# Mutations at the interface of a minibinder and an ATP-grasp protein

The target was an ATP-grasp domain-containing protein from Bacillales.

Target sequence: MIQRGIHLLKYKGRLIDLRVMVQKNVKGKWEPTGEIGRIGHHAKFVTNVCKGGTSKPVELLLETKVDDRKAFKQKLRRLGLQTAYQLNRTFKSLNEIGMDVGVDRNLKLWIIEVNTRPAIYGFKSLRDKSIYKKISRYQKRYAKR

Starting binder sequence: EDRLEIYQPIIAEFMMLLKQNGTEEAREEFERRVKELLKQMPEDEAEEIEEYAESALAKFDRR

The two are predicted to dock like this:
């Protein structure tokens, strides 16, 4: 898990990343639909291979490292939107992405992986159940076609 | 505004294209496109982006 020059944050000694969902709404417009933190990623700049890894609210994993949590989440959502727009230029049938993002010691964001068929089970763990319901509703809409 | 926010989505697109067509020619095209992007940014930012791209490519090579 060594990155030259890029030092990703850990939570209680374990690497973390953030999953950002960005989905097309009924108007065909890209919309960030949810963010969640994940613990237990391993080694290098590897994808999240820990399917049983722990999901936590983004705010919890950042603890006191971020002074303006609203601004940080807005930055995360903006990166997700920019990534969805960029990919959609080439992958024109794209309806959604699950973007996995690392955070370094300077709070810079680094895209680890982008998934076009993202698993969403971790969002069930959030106290706000409407997040999972919205993401799931959007996915079901794409499957009808 | 942050150059990382501009260039990372572009590199993510290059990686997705590479994953679809993982030939040696596609890998070389990825490296060429990254080099072109690096020329458009200040040296200190270019170093971080270069290391990021190398790490992403190394992950692909291990697939």
């Amino acid at each position: 898990m060594i990155q030259r020059g890029i030092h990703l944050l850990k939570y209680k000694g374990r690497l973390i990343d953030l999953r950002v969902m960005v989905q097309k709404n009924v108007k065909g417009k890209w919309e960030p639909t949810g963010e969640i933190g994940r613990i237990g990623h391993h080694a290098k700049f590897v994808t999240n291979v820990c399917k049983g890894g722990t999901s936590k609210p983004v705010e919890l994993l950042l603890e006191t490292k971020v002074d303006d949590r609203k601004a940080f989440k807005q930055k995360l959502r903006r990166l997700g939107l920019q990534t969805a727009y960029q990919l959609n230029r080439t992958f024109k049938s794209l309806n959604e992405i699950g973007m996995d993002v690392g955070v370094d010691r300077n709070l810079k964001l680094w895209i680890i992986e982008v998934n076009t068929r993202p698993a969403i089970y971790g969002f069930k763990s959030l106290r706000d159940k409407s997040i999972y319901k919205k993401i799931s509703r959007y996915q079901k809409r794409y499957a009808k076609r | 505004e942050d150059r990382l926010e501009i260039y990372q989505p572009i590199i993510a697109e290059f990686m997705m294209l590479l994953k679809q067509n993982g030939t040696e020619e596609a890998r070389e095209e990825f490296e060429r496109r990254v080099k072109e992007l690096l020329k458009q940014m200040p040296e200190d930012e270019a170093e971080e982006i270069e290391e990021y791209a190398e790490s992403a490519l190394a992950k692909f090579d291990r697939r």

None of these binders was made or assayed, and all structures and binding effects are computed predictions.

## Contacts with the target strand

The first variant carried K59R/R62S in binder helix 3, where K59 hydrogen-bonded to the backbone of target I112 and R62 had no persistent partner. In comparison to the starting design, it showed a gain in predicted affinity. R59 kept the backbone bond, and S62 remained unengaged. The guanidinium group may offer better bonding geometry, but neither mutation was tested alone. This variant became the template, the best design so far and the one on which further mutations were made.

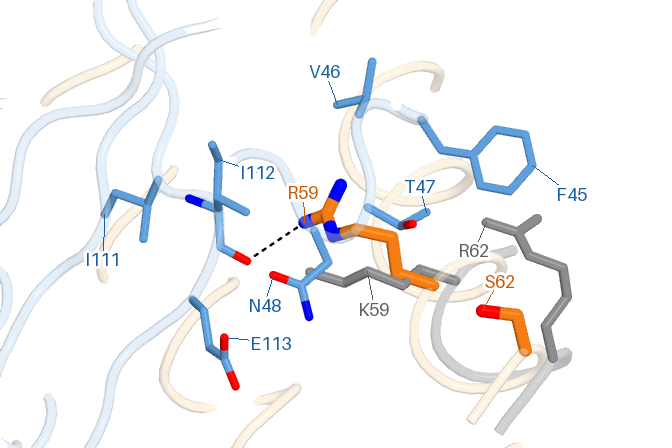
K59R/R62S near target T47, I112 and E113, with old side chains in gray, new ones in orange and target residues in blue. Dashes in these pictures mark polar contacts in a single prediction; only those that persist from model to model count as bonds in the text.

Q8W/P9S altered helix 1. Q8 hydrogen-bonded to the backbone of target L109 and I111 and lay against W110 and I111, while P9 rested on target L79, Q82, T83 and Q86. With both mutations, the binder was predicted to hold the target far less firmly. No reliable binding geometry emerged, so new contacts could not be assigned. Tryptophan cannot reproduce the paired hydrogen bonds of an amide, which is a plausible cause, although serine may have contributed.

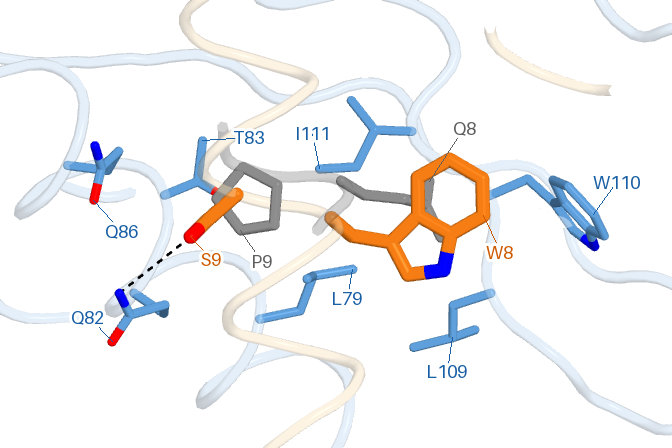
Q8W/P9S beside target L79, Q82, T83, Q86 and L109 to I111.

E51D shortened a helix 3 side chain that only grazed target R4 and G5. Modelled binding after this mutation was on par with that of the template, and E51 was retained. D51 brushed target Q3 instead, apparently exchanging one marginal contact for another.

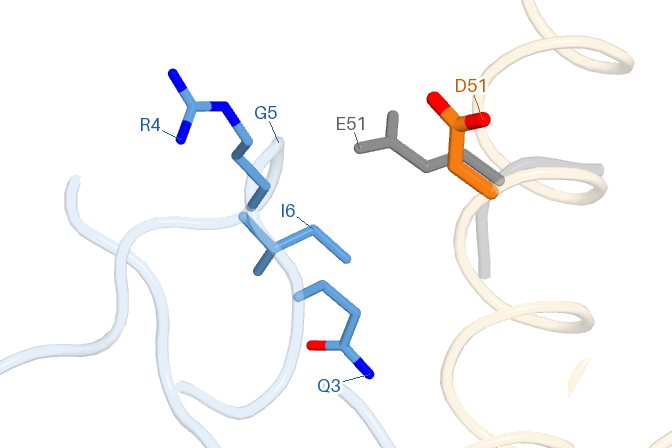
E51D beside target Q3, R4, G5 and I6.

## Helix 1 and the facing target helix

M16Y replaced a methionine nestled among target L87, F91, V114 and T116. The mutation seemed to leave predicted affinity where it was and was not kept. Y16 lost V114 but hydrogen-bonded to T116. Binder A12 and M15 reached target I111 and binder K19 bonded to the V114 backbone, while binder E5 left target L79. These gains and losses may have cancelled.

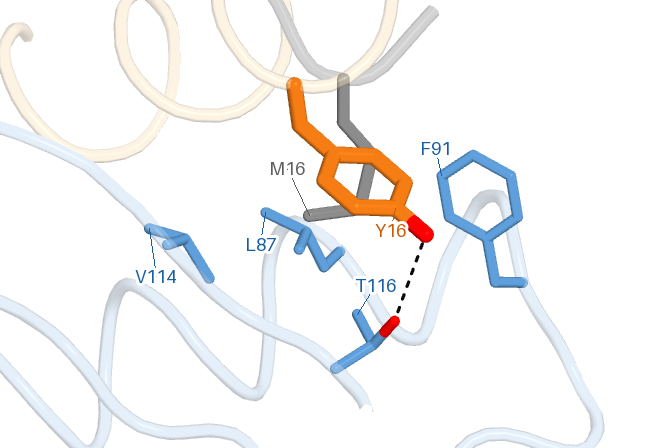
M16Y among target L87, F91, V114 and T116.

E5W removed a glutamate that formed a salt bridge with target R78 and touched L79. With tryptophan introduced, computed affinity held steady, and the template was unchanged. W5 lay along target K75, R78 and L79, so contact with their aliphatic portions probably made up for the lost charge pair.

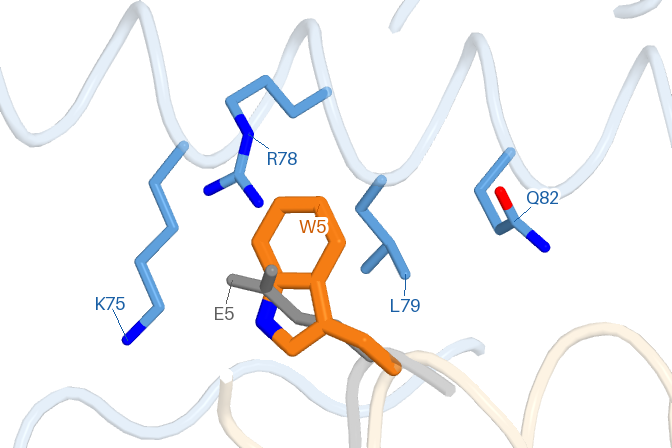
E5W facing target K75, R78, L79 and Q82.

P9I changed the proline seated against target L79, Q82, T83 and Q86. In comparison to the template, this binder showed a gain in predicted affinity, and P9I was carried forward. I9 touched the same residues, but its larger branched side chain may fill the site better, and it restores a backbone NH to helix 1. Elsewhere, binder E51 engaged target R4, G5 and I6, while binder L4 and E13 drew away from target W110 and Q86, respectively.

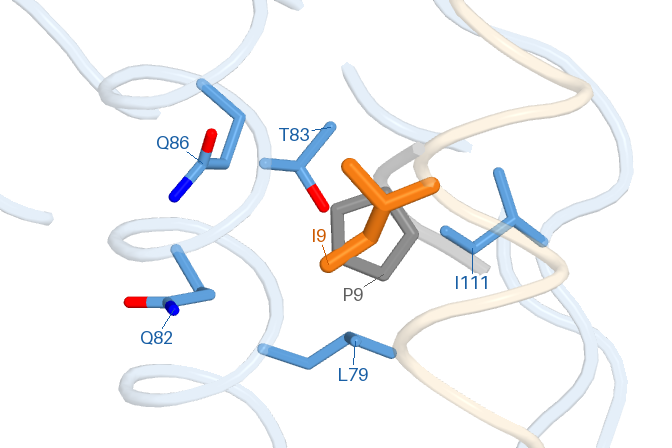
P9I against target L79, Q82, T83 and Q86.

E1D shortened the binder's N-terminal loop residue, which had no lasting contact with the target. With it, the modelled binder held the target just as firmly. D1 was equally unengaged, consistent with a conservative exchange at an exposed site, and it was not adopted.

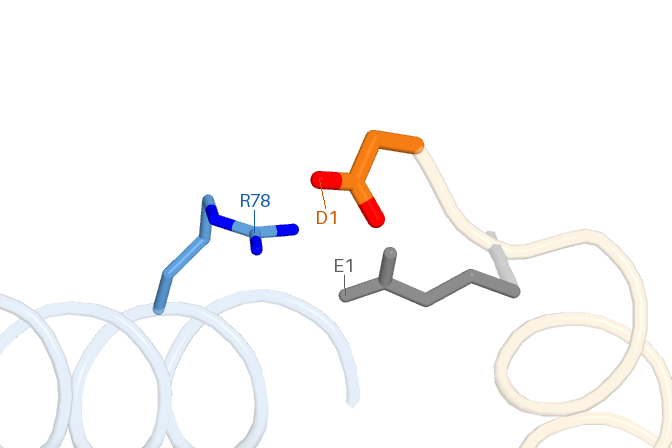
E1D near target R78, with the old binder superimposed on the new pose.

## The target strand from K108 to E113

Q8Y/E48P replaced both the glutamine bonded to the target strand and a helix 3 glutamate that paired with target K108 and leaned on W110. Predicted binding after these mutations was worse than that of the template. Y8 kept only the W110 contact, and P48 had no stable partner. Binder E51 and Y52 also lost contacts, despite gains elsewhere that included a salt bridge from binder D2 to target K108. The missing backbone bonds, a helix disturbed by proline, or both could account for the decline.

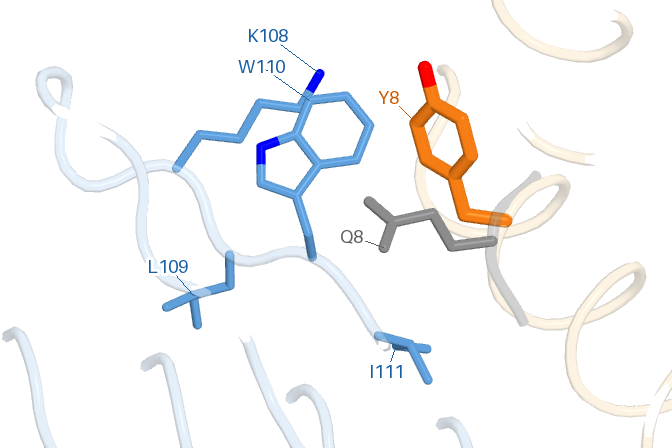
Q8Y beside target K108, L109, W110 and I111.

Q8E/R59K put a charge at the same glutamine and reverted R59, which touched target T47 and I112 and bonded to the I112 backbone. The pair appeared to leave computed affinity much lower. E8 retained only its contact with target W110, and K59 merely skimmed I112 and E113. Glutamate matches glutamine in shape but cannot donate a hydrogen bond to a backbone carbonyl, which probably mattered, though the reversion could share responsibility.

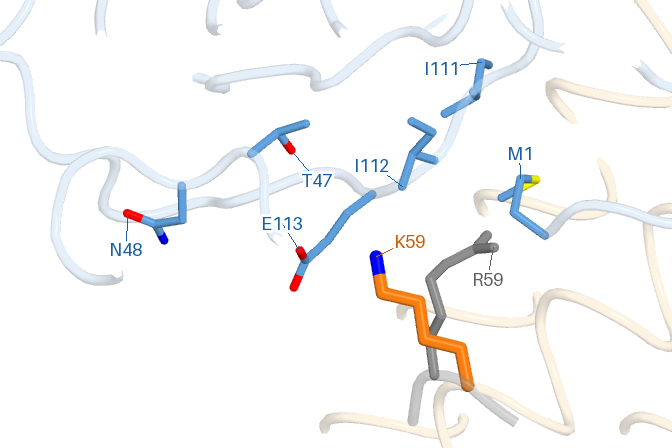
R59K near target T47, I112 and E113.

A56M lengthened a helix 3 residue that had no regular contact with the target. With methionine introduced, predicted affinity held steady, so A56 stayed. M56 reached target I112, and binder E51 bonded to the backbone of target I6. Binder R59, however, traded its I112 backbone bond for a salt bridge with target E113, perhaps offsetting the added packing.

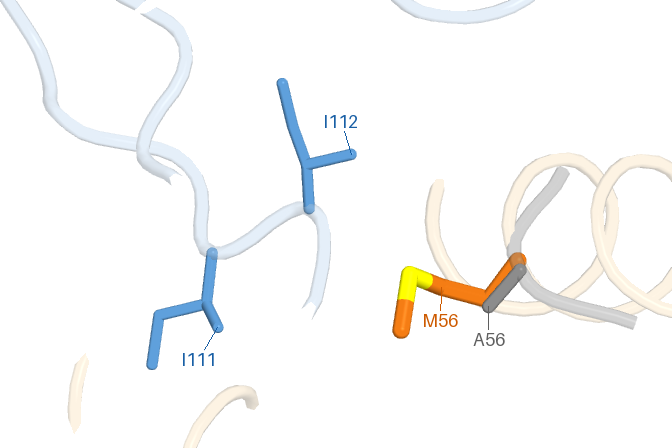
A56M next to target I111 and I112.

## The patch around target L87 and F91

E13R/Q20S changed two helix 1 residues: E13 touched target L87 and hydrogen-bonded to T90, and Q20 lay on target F91. In comparison to the template, the variant showed no change in predicted affinity and was set aside. R13 contacted L87 and T90 without the hydrogen bond, S20 fell out of reach, and binder M16 and E51 lost some packing. Tolerance of the charge reversal suggested that position 13 did not require an acid.

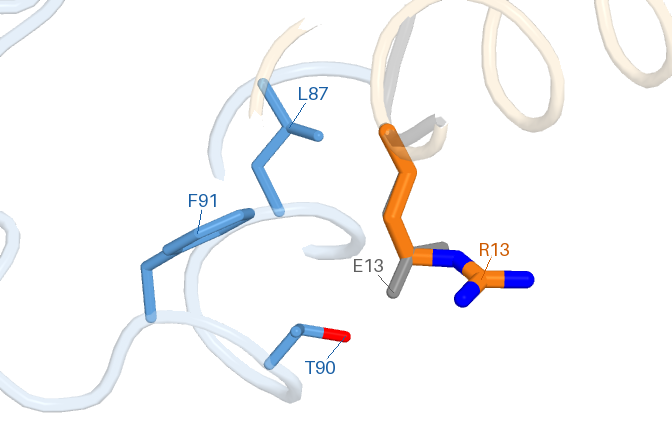
E13R beside target L87, T90 and F91.

M16F placed a phenyl ring where methionine met target L87, F91, V114 and T116. With it, the binder was predicted to hold the target less firmly. F16 lost V114, but tyrosine had done so without penalty. Although some contacts formed elsewhere, binder Q8, I9 and Q20 lost packing against target I111, T83 and F91, respectively. The rigid ring may have shifted helix 1 without the compensating hydrogen bond that tyrosine supplied.

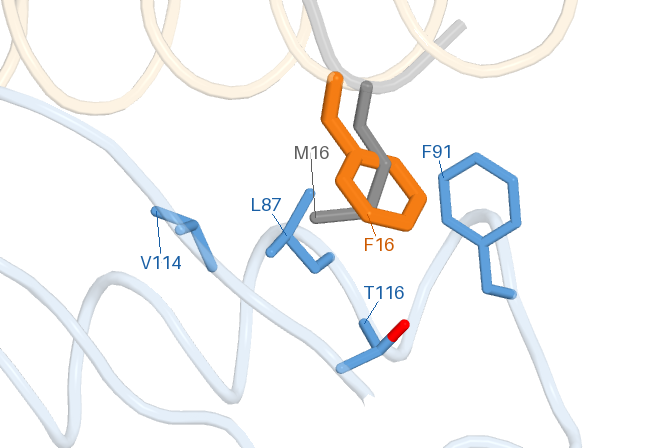
M16F among target L87, F91, V114 and T116.

## Helix 3 and the binder's N-terminus

S55I enlarged a helix 3 serine that was in glancing contact with target M1. Computed binding after this mutation was on par with that of the template, which kept S55. I55 settled against target F45 and V46, and the contacts did not explain why this hydrophobic pairing brought no benefit.

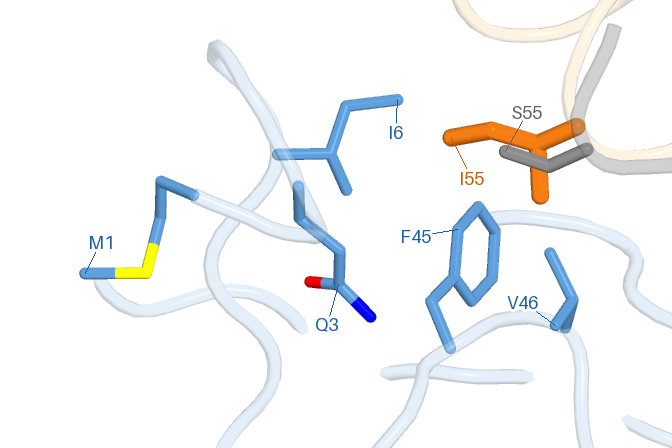
S55I near target M1, F45 and V46.

E1R/E54S removed two acids, the unengaged E1 and a helix 3 glutamate that just reached target R4. The mutations seemed to leave modelled affinity where it was, and neither was kept. Neither new side chain found a partner, and binder E51 lost its hold on target R4, G5 and I6, suggesting that those contacts contributed little.

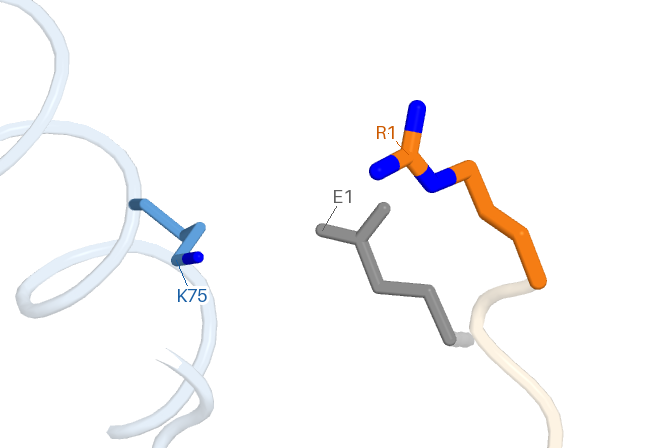
E1R near target K75.

E1L/E48L substituted leucine for both the free terminal glutamate and E48, which paired with target K108 and touched W110. With the leucines introduced, predicted affinity rose, and this variant became the template. L1 lay against target L79 and Q82, L48 met target G5, and binder L4 regained target W110. Added nonpolar burial probably outweighed the lost salt bridge, but the gain could not be assigned to either leucine.

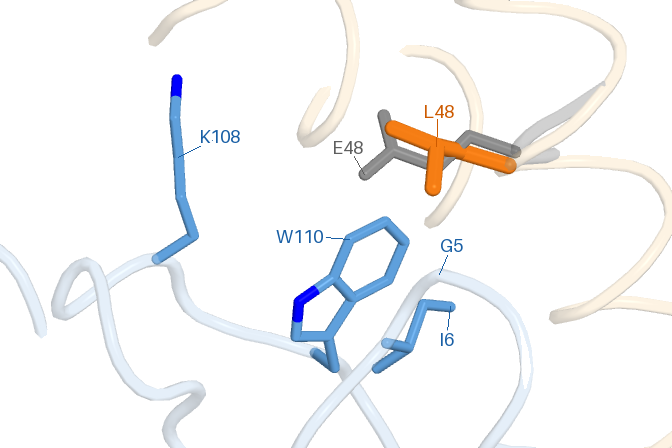
E48L with target G5, I6, K108 and W110.

## Contacts across the target helix and strand

E13D/R59K altered the glutamate that met target L87 and T90 and the arginine bonded to the backbone of target I112. In comparison to the template, this binder showed no change in computed affinity and was not adopted. D13 kept the T90 hydrogen bond and also touched Q86. K59 lost the backbone bond but lay along I112 and formed a salt bridge with target E113, possibly compensating. Lysine's tolerance here pointed to Q8E as the likelier cause of the large loss with Q8E/R59K.

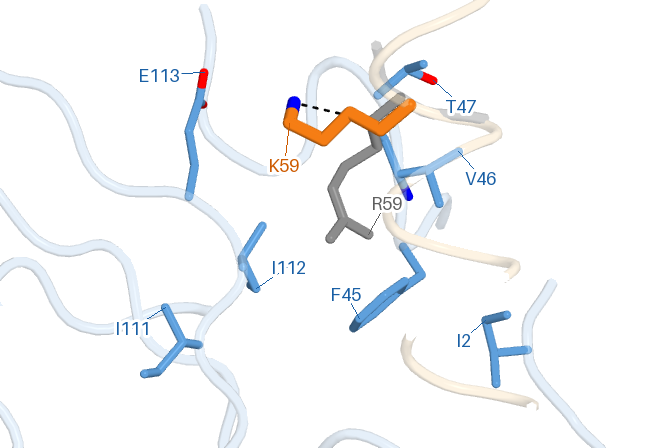
R59K beside target V46, T47, I112 and E113.

I9Y/R59N replaced the isoleucine resting on target L79, Q82, T83 and Q86, together with the arginine bonded to target I112. With these mutations, the modelled binder held the target less firmly. Y9 lost L79, and N59 made only fleeting contact with target V46 and I112. Tyrosine may fit the helical surface poorly, and asparagine may be too short to reach the backbone, but their effects were not separated.

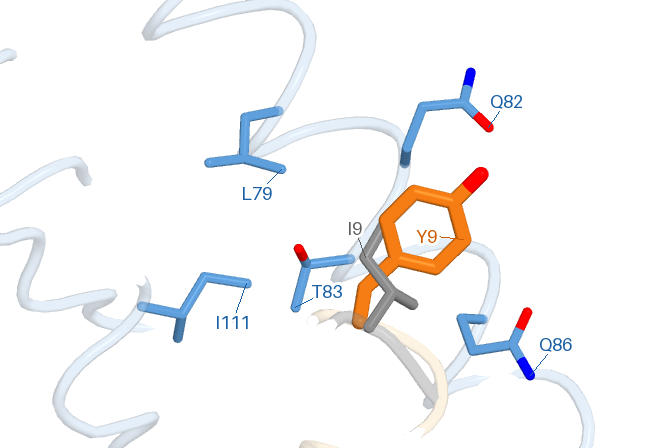
I9Y against target L79, Q82, T83 and Q86.

M16Q/E45D changed the methionine contacting target L87, F91, V114 and T116 and a helix 3 glutamate with no steady partner. Predicted binding afterward was on par with that of the template, which was retained. Q16 touched only L87 and F91, and D45 remained free. A flexible side chain of similar length apparently sufficed at position 16, even when polar.

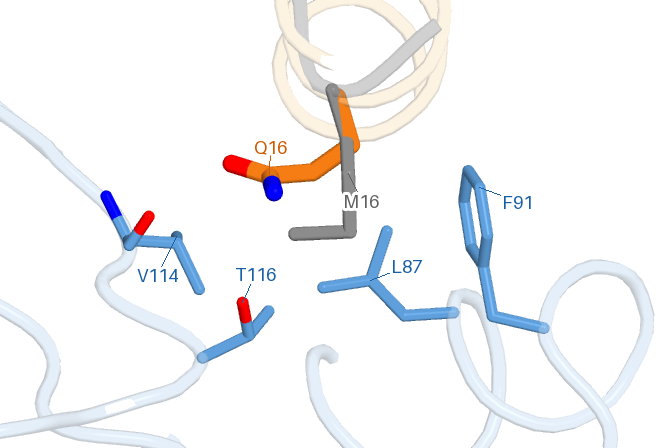
M16Q among target L87, F91, V114 and T116.

## The interface as a whole

The best design carried E1L/P9I/E48L/K59R/R62S. It was predicted to bind far better than the starting design, and its interface was modelled with confidence.

Final binder sequence: LDRLEIYQIIIAEFMMLLKQNGTEEAREEFERRVKELLKQMPEDEAELIEEYAESALARFDSR

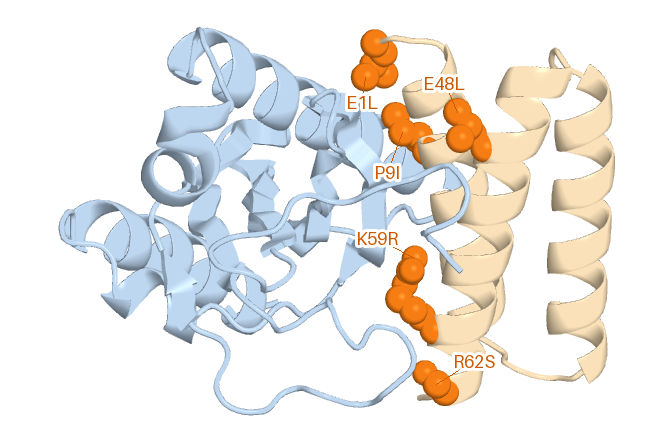
The final complex, with the target in pale blue, the binder in pale orange and side chains that differ from the start as orange spheres.

The predictions favored a binder that hydrogen-bonded to the target's strand backbone while covering the adjacent helix with aliphatic side chains. On the strand, binder Q8 bonded to target L109 and I111, supported by binder Y52, which was never varied, and by a long basic residue at position 59. Arginine was retained there, although lysine served in one context.

On the target helix, isoleucine at binder position 9 gave the only predicted gain traceable to a single mutation. Leucines at position 1, on that helix, and position 48, against target G5, were favored as a pair. The patch at target L87 and F91 accepted methionine, tyrosine or glutamine at binder position 16, whereas added hydrophobic bulk at positions 5, 55 and 56 brought no advantage.

The predictions argued against phenylalanine at position 16 and, on evidence from paired mutations only, against proline at 48, serine or tyrosine at 9, and asparagine at 59. Above all, they favored keeping Q8, since every variant that replaced it was predicted to bind less well.